# Side-chain edits in a minibinder against antitoxin HigA

The target was the bacterial antitoxin HigA.

Target sequence: MKLKPIHTEQDYEEALAEVDKLFDAKPGTAKGDKLEILVTLIEAYEAKELPISDPTPVDYLVYLMESRGMSRQELGEYIGGKSRVSEILNGKRDLTLNMIRRLHFDLGISADLLISPVAINEVNNAMSCRKPR

Starting minibinder: MVEELIARIRERGYDLHFFPERRGSYEFYEVRIIDEKGREVATKRSRNLQVLLERALRFVERNQ

Backbone model:
């Protein structure tokens, strides 16, 4: 397998596919060394081309529910109810500081993921004439 | 949106099993793709959650 620079989206996908093949490679082996180099190249491309690498808080909450097998009702114990969870996941309501504290301290979620600038700024965009600012 | 991508994959008869935390020293998100017979047919990884699910959807579409 040959290492090459990542200049295009196609190069990026090829590199990710190679990571999928090598993910379990042991450190200190040839495959492990290749994996480490690939990750370094991928990080550089992502930093240049994908300026927001963290998920939005909504996307992260969906991931959390899927990975931990949590229902909207179960997440609602931390958010203030199942209907409030639905509003947050549909983008109709923002996470409050109290919700973020509950998620962080009770579920162990990084606060950095919950306060992502994308989630804060996108809902409050002035382009929406039907939403309060 | 991550939720919409997950729904599109499930509409094609596949399921997704995520690891509960980012894996390894490289902090990748990881998802297993499960076919309608319950078999793991692929595992996809990305440091970007949306990219992860886009890759998973492309895999599912390619195997229709």
């Amino acid at each position: 397998m040959k290492l090459k620079p990542i200049h295009t989206e196609q190069d990026y996908e090829e590199a990710l596919a190679e990571v999928d093949k090598l993910f379990d490679a042991k450190p200190g082996t040839a495959k492990g060394d290749k994996l480490e180099i690939l990750v370094t190249l991928i990080e550089a491309y992502e930093a240049k081309e994908l300026p927001i690498s963290d998920p939005t808080p909504v996307d992260y909450l969906v991931y959390l529910m899927e990975s931990r097998g949590m229902s909207r009702q179960e997440l609602g114990e931390y958010i203030g109810g199942k209907s409030r969870v639905s509003e947050i996941l549909n983008g109709k309501r923002d996470l409050t500081l109290n919700m973020i504290r509950r998620l962080h301290f009770d579920l162990g979620i990084s606060a950095d993921l919950l306060i992502s600038p994308v989630a804060i700024n996108e809902v409050n965009n002035a382009m929406s004439c039907r939403k309060p600012r | 949106m991550v939720e919409e991508l997950i729904a599109r994959i499930r509409e094609r008869g596949y399921d997704l099993h995520f690891f509960p935390e980012r894996r390894g020293s490289y902090e990748f998100y990881e998802v297993r793709i499960i076919d309608e017979k319950g078999r793991e047919v692929a595992t996809k990884r990305s440091r970007n959650l949306q990219v992860l699910l886009e890759r998973a959807l492309r895999f599912v579409e390619r195997n229709q």

All structures and outcomes described here were computed, and none was measured in an experiment.

## 1. F18Q/Y26E

Binder F18, on strand 1, lay against target Y63, E66 and S67, while Y26, on strand 2, covered target L35, E36 and V39. With both edited, predicted affinity decreased sharply, and the starting design remained the current lead. The candidate could not be placed reliably on HigA. Polar side chains probably could not replace the buried aromatic surface, although the separate cost of each edit was unknown.

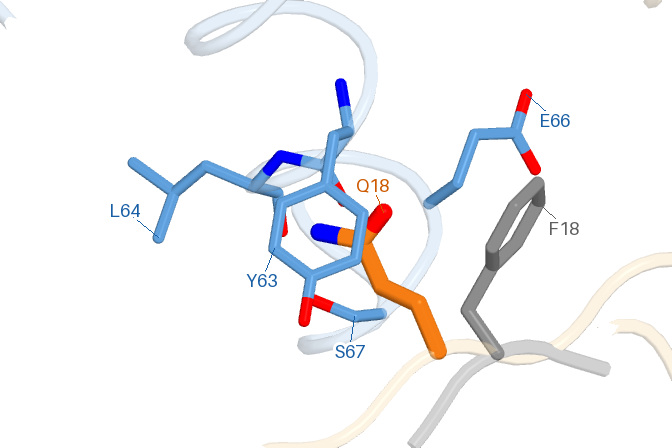
F18Q laid onto the earlier pose near target Y63, E66 and S67, with the old side chain gray, the new one orange and target residues blue. Throughout, dashed lines are the polar contacts of just the one model drawn; some don't hold up in repeat predictions, and the text doesn't count them.

## 2. R10Y/Y26L

On helix 1, binder R10 formed a salt bridge with target E66; Y26 still lay across target L35, E36 and V39. The candidate was predicted to bind more weakly than the current lead. Y10 hydrogen-bonded to E66 without complementing its charge, and L26 no longer reached L35. Either could have contributed, as could the loss of the backbone hydrogen bond from binder F19 to target Y63.

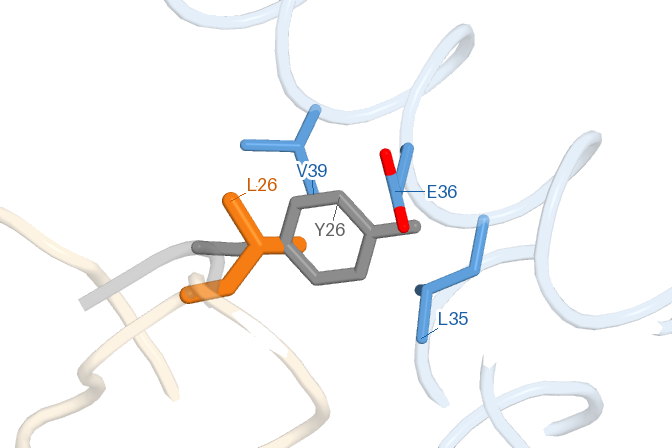
Y26L beside target L35, E36 and V39.

## 3. R23Y/Q50R

Binder R23, on strand 1, rested against target F23, whereas Q50, on helix 2, had no consistent partner. Predicted affinity increased, and this candidate became the current lead. Y23 touched target F23, L35 and E36 and hydrogen-bonded to the backbone of A25, while R50 remained unengaged. Binder Y26 also gained a hydrogen bond to target T40. The ring's fit into a largely nonpolar patch seemed the likelier cause, but neither edit was tested alone.

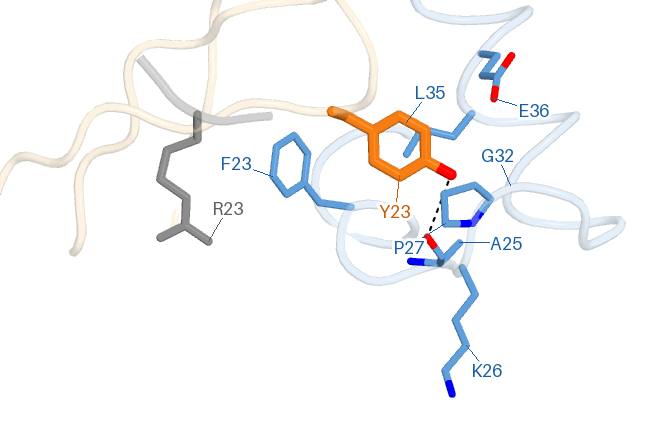
R23Y, with the old binder laid onto the new pose, among target F23, A25, L35 and E36.

## 4. Y26F/Y29F

These edits removed hydroxyl groups from strand 2, where binder Y26 touched target V39 and hydrogen-bonded to T40, and Y29 met target Y63. Predicted binding was weaker. F26 retained only V39, while F29 contacted target P55 as well as Y63. Losing a hydroxyl apparently outweighed the added packing, though this pair could not show which one mattered.

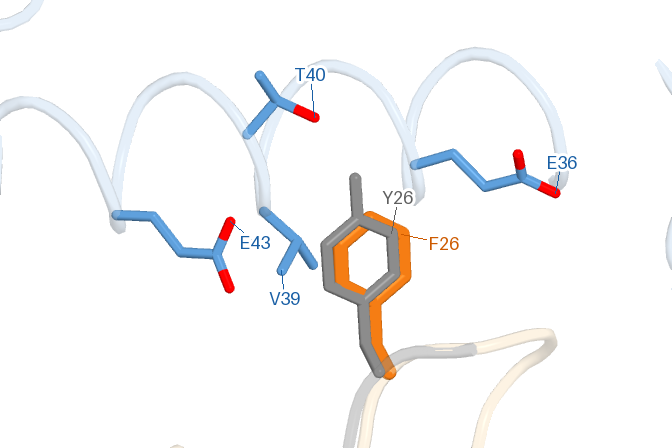
Y26F near target E36, V39, T40 and E43.

## 5. E3A/S46A

Binder E3, on helix 1, touched target V62 and formed a salt bridge with R72; S46, on strand 3, only grazed target Y12 and E46. Predicted affinity was essentially unchanged, and the current lead was retained. A3 still met V62, and A46 brushed target L16. The salt bridge to R72 therefore appeared dispensable, as solvent-exposed ion pairs often are.

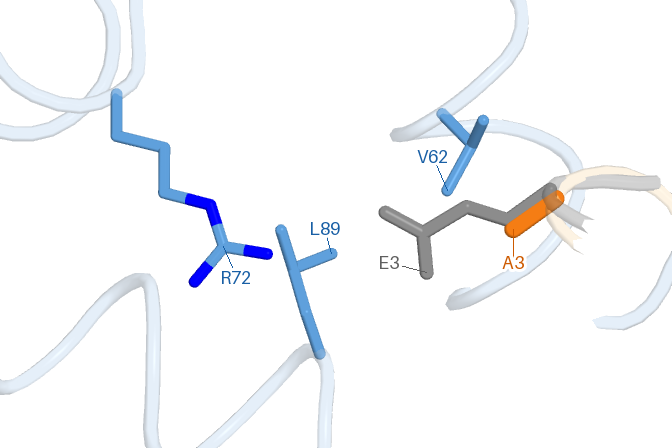
E3A beside target V62, R72 and L89.

## 6. R45H

On strand 3, binder R45 leaned on target F23 and engaged D20 through a salt bridge and hydrogen bonds involving both backbones. The candidate was predicted to bind more tightly and became the current lead. H45 preserved the F23 contact and its own backbone hydrogen bond to D20, while its side chain also hydrogen-bonded to D20. The gain belonged to this edit alone. A compact imidazole may have satisfied the aspartate with less loss of flexibility than a long arginine.

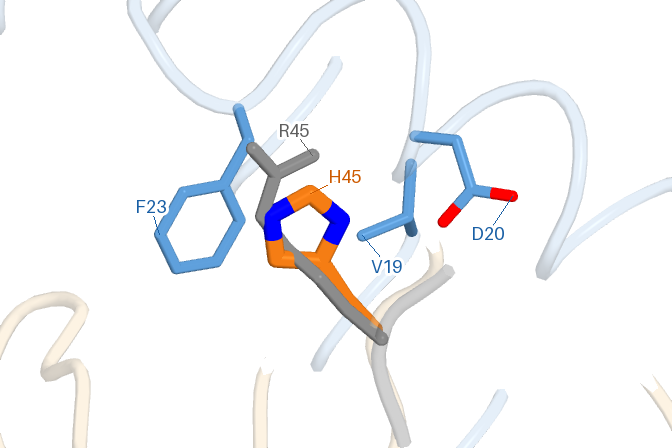
R45H with target V19, D20 and F23.

## 7. F18P/E21L

Both edits fell on strand 1, where binder F18 covered target Y63, E66 and S67, and E21 touched target F23. Together they were expected to reduce affinity greatly. The new residues kept those partners, and backbone hydrogen bonds to target S67 and Y63 even appeared, so the contacts did not explain the result. Proline has little surface and no amide hydrogen, and may have strained the strand.

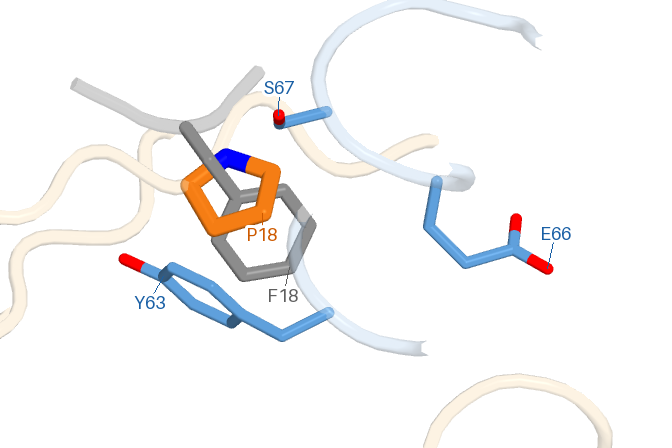
F18P against target Y63, E66 and S67.

## 8. S46R/L49F

Binder S46 made only glancing contact with target Y12 and E46, and L49, on helix 2, sat against target Y63. Predicted binding was far weaker. R46 reached target L16 and F49 added target D59, but hydrogen bonds from binder V2, Y23 and Y26 to target D59, G32 and E43, respectively, disappeared. Such scattered losses suggested that the added bulk had shifted the binder's seating.

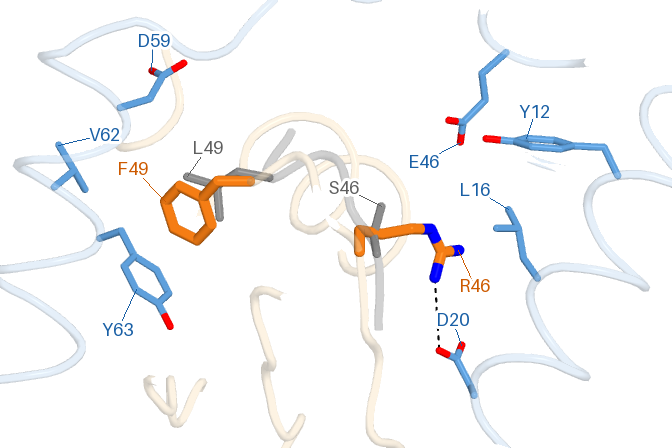
L49F and S46R with target Y12, L16, E46, D59 and Y63.

## 9. E3M/L49F

In the current lead, binder E3 met target V62 and R72, and L49 met target Y63. Predicted affinity decreased with these edits. M3 lay against target V62 and L89, and F49 stayed on Y63. The same hydrogen bonds were lost as in candidate 8, although binder Y23 found the target A25 backbone instead. This recurrence pointed to the shared L49F, perhaps too bulky for its site.

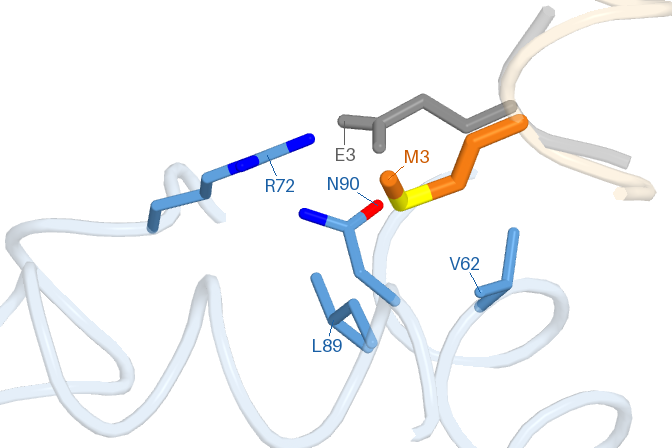
E3M near target V62, R72, L89 and N90.

## 10. V2N/R50Q

Binder V2, at the start of helix 1, nestled against target D59 and V62 and made a backbone hydrogen bond to D59. R50, here returned to glutamine, had no regular contact. The candidate was predicted to bind much more weakly, and no dependable binding geometry emerged. Because the starting design had docked with Q50, the loss of valine's nonpolar surface was the more plausible cause.

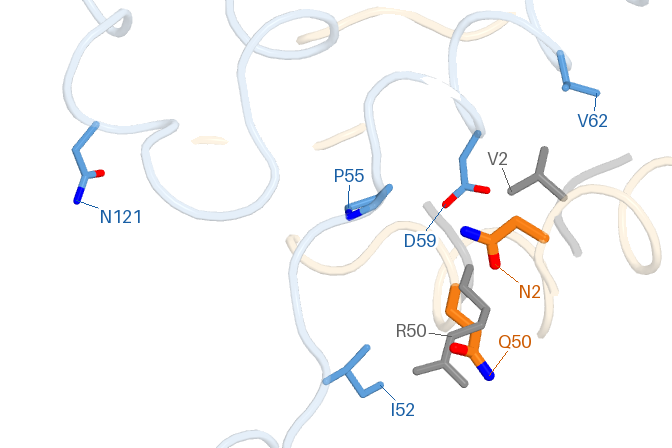
V2N and R50Q with target I52, P55, D59 and V62.

## 11. V2Y/R47I

Binder V2 contacted target D59 and V62, while the loop residue R47 formed salt bridges with target E43 and E46. Predicted affinity decreased steeply. Y2 kept valine's contacts and added target P55; I47 touched target V39 and E43 but offered no charge. Binder Y26 also lost its hydrogen bond to E43. Leaving those glutamates unpaired was probably costly, although crowding by tyrosine could not be excluded.

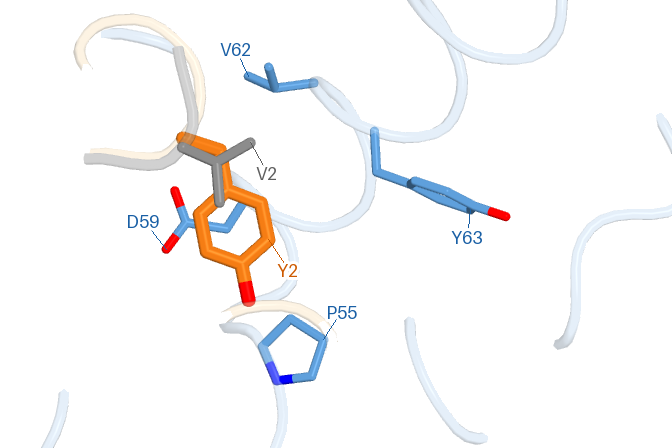
V2Y among target P55, D59, V62 and Y63.

## 12. Y26F

In the current lead, binder Y26 lay on target V39 and E43 and hydrogen-bonded to E43. Predicted binding stayed about the same, and the edit was not carried forward. F26 contacted only V39, suggesting that the ring mattered more than the hydroxyl. This cast suspicion on Y29F in candidate 4, with the caveat that Y26 had then bonded to a different partner.

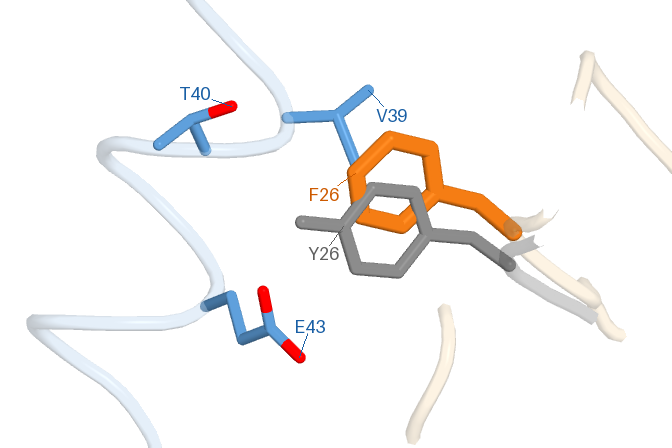
Y26F beside target V39, T40 and E43.

## 13. E3M/E21R

Binder E3 touched target V62 and paired with R72, and E21 rested on target F23. These edits were expected to enhance affinity, and the candidate became the current lead. M3 kept the V62 contact, while R21 stayed on F23 and gained a salt bridge with target D24. Reversing the charge beside that aspartate was the likeliest benefit, since earlier candidates edited at position 3 had brought no gain. A contribution from methionine remained possible.

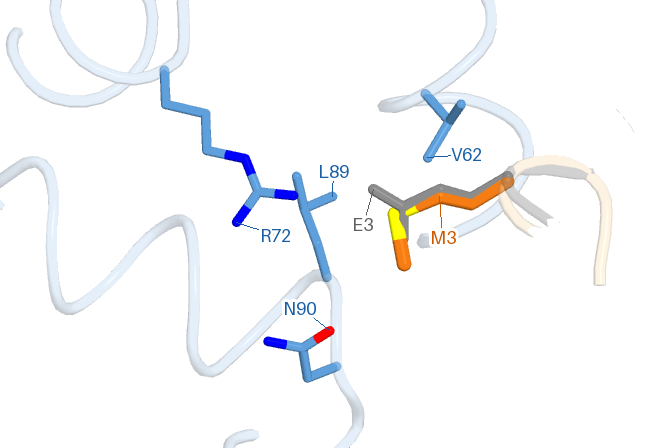
E3M with target V62, R72, L89 and N90.

## 14. Y23R/F28Y

Binder Y23 contacted target F23, L35 and E36 and hydrogen-bonded to the G32 backbone; F28, on strand 2, touched target F23 and V39. Predicted binding was weaker. R23 bonded to the backbones of target F23 and A25 but lost E36 and G32, while Y28 kept the same partners. The result agreed with candidate 3 in favoring tyrosine at position 23, though a hydroxyl at 28 may also have suited its nonpolar surroundings poorly.

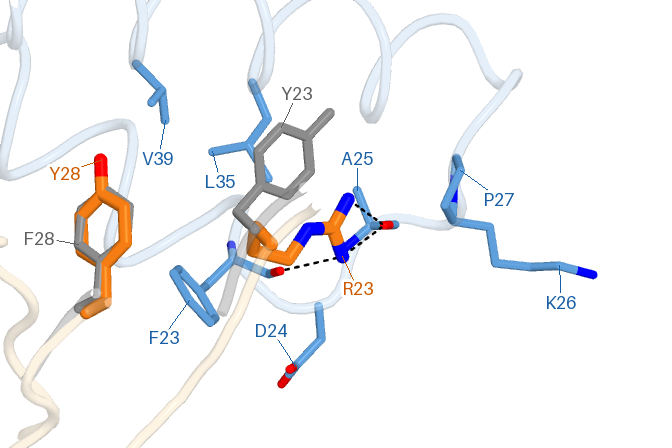
Y23R and F28Y near target F23, A25, L35 and V39.

## 15. Y26Q/L49A

Binder Y26 engaged target V39 and E43, and L49 abutted target Y63. Predicted affinity decreased greatly. Q26 still touched V39 and hydrogen-bonded to E43, but A49 met target P55 instead of Y63. Binder F18 lost target E66 and S67, and V2 lost its hydrogen bond to target D59. Alanine probably underfilled a site that phenylalanine had overfilled, and removing the ring at 26 may have added to the cost.

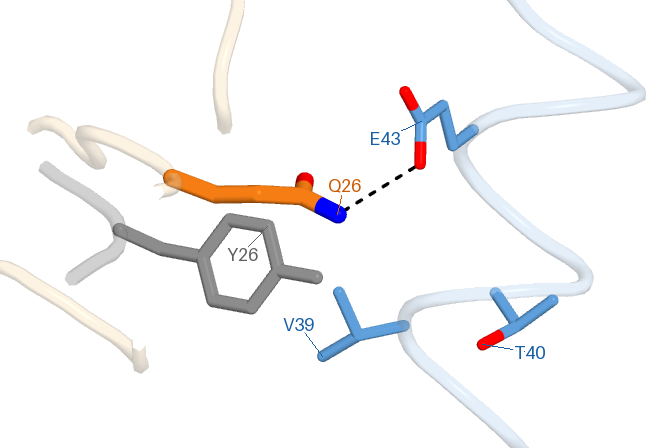
Y26Q next to target V39, T40 and E43.

## 16. K44V/R55S

Binder K44, on strand 3, only skimmed target D20, whereas R55, on helix 2, formed a salt bridge with D20 and lay along target L16. The candidate was predicted to bind far more weakly. It docked differently, with V44 against target S110 and S55 hydrogen-bonded to target D112. Removing positive charge near D20 may have released an anchor for the original orientation.

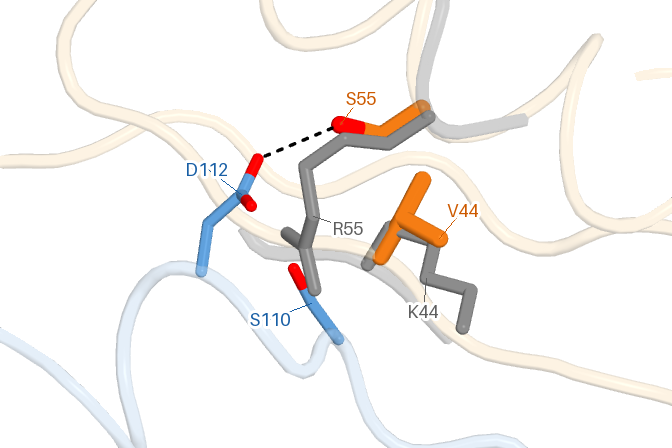
R55S and K44V, with the old binder laid onto the new pose, near target S110 and D112.

## 17. R10K/R47H

Binder R10 formed a salt bridge with target E66, while R47 touched target E43 and paired with E46. The edits were expected to reduce affinity and were not kept. K10 scarcely reached E66, and H47 hydrogen-bonded to E43 but lost E46. Arginine's reach and charge seemed to matter at one or both sites.

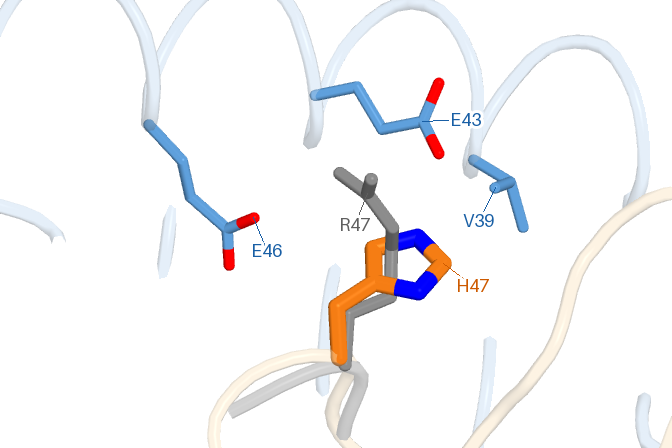
R47H beside target V39, E43 and E46.

## The resulting design and the preferences of HigA

Candidate 13 was the best overall. It carried E3M/E21R/R23Y/R45H/Q50R and was predicted to bind far more tightly than the starting design, through a confidently modelled interface.

Final sequence: MVMELIARIRERGYDLHFFPRRYGSYEFYEVRIIDEKGREVATKHSRNLRVLLERALRFVERNQ

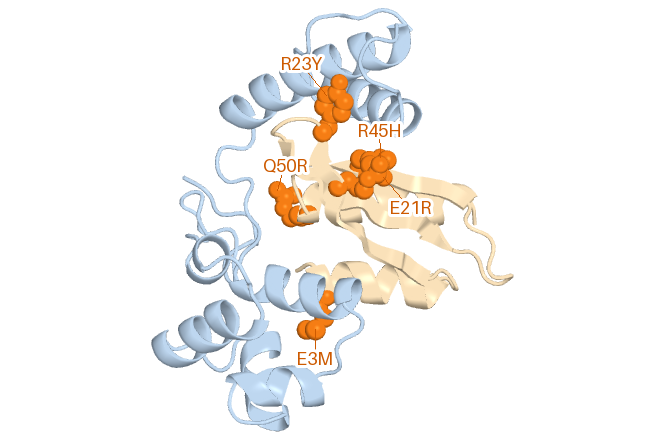
The whole final complex, with the target pale blue, the binder pale orange and side chains that differ from the start as orange spheres.

The predictions favored a binder that covered two largely nonpolar patches. At one, the aromatic binder residues Y23, Y26 and F28 spread over target F23, L35 and V39, with phenylalanine tolerated at 26. At the other, binder V2, F18, Y29 and L49 gathered around target V62 and Y63, where a compact aliphatic residue at 2 and a medium-sized one at 49 appeared best. Position 3 was more permissive.

Around these patches, the predictions favored positive charge facing the target's acids: binder R10, R21, R47, R55 and R58 paired with target E66, D24, E46, D20 and E13, respectively. Position 45 was the exception, where a hydrogen-bonding histidine suited target D20 better than arginine.

Most edits came in pairs, so individual penalties remained inferences. With that limit, the predictions argued against polar replacements at binder positions 2, 18 and 26, proline in strand 1, a larger or smaller residue at 49, and removal of the arginines at 10, 47 and 55.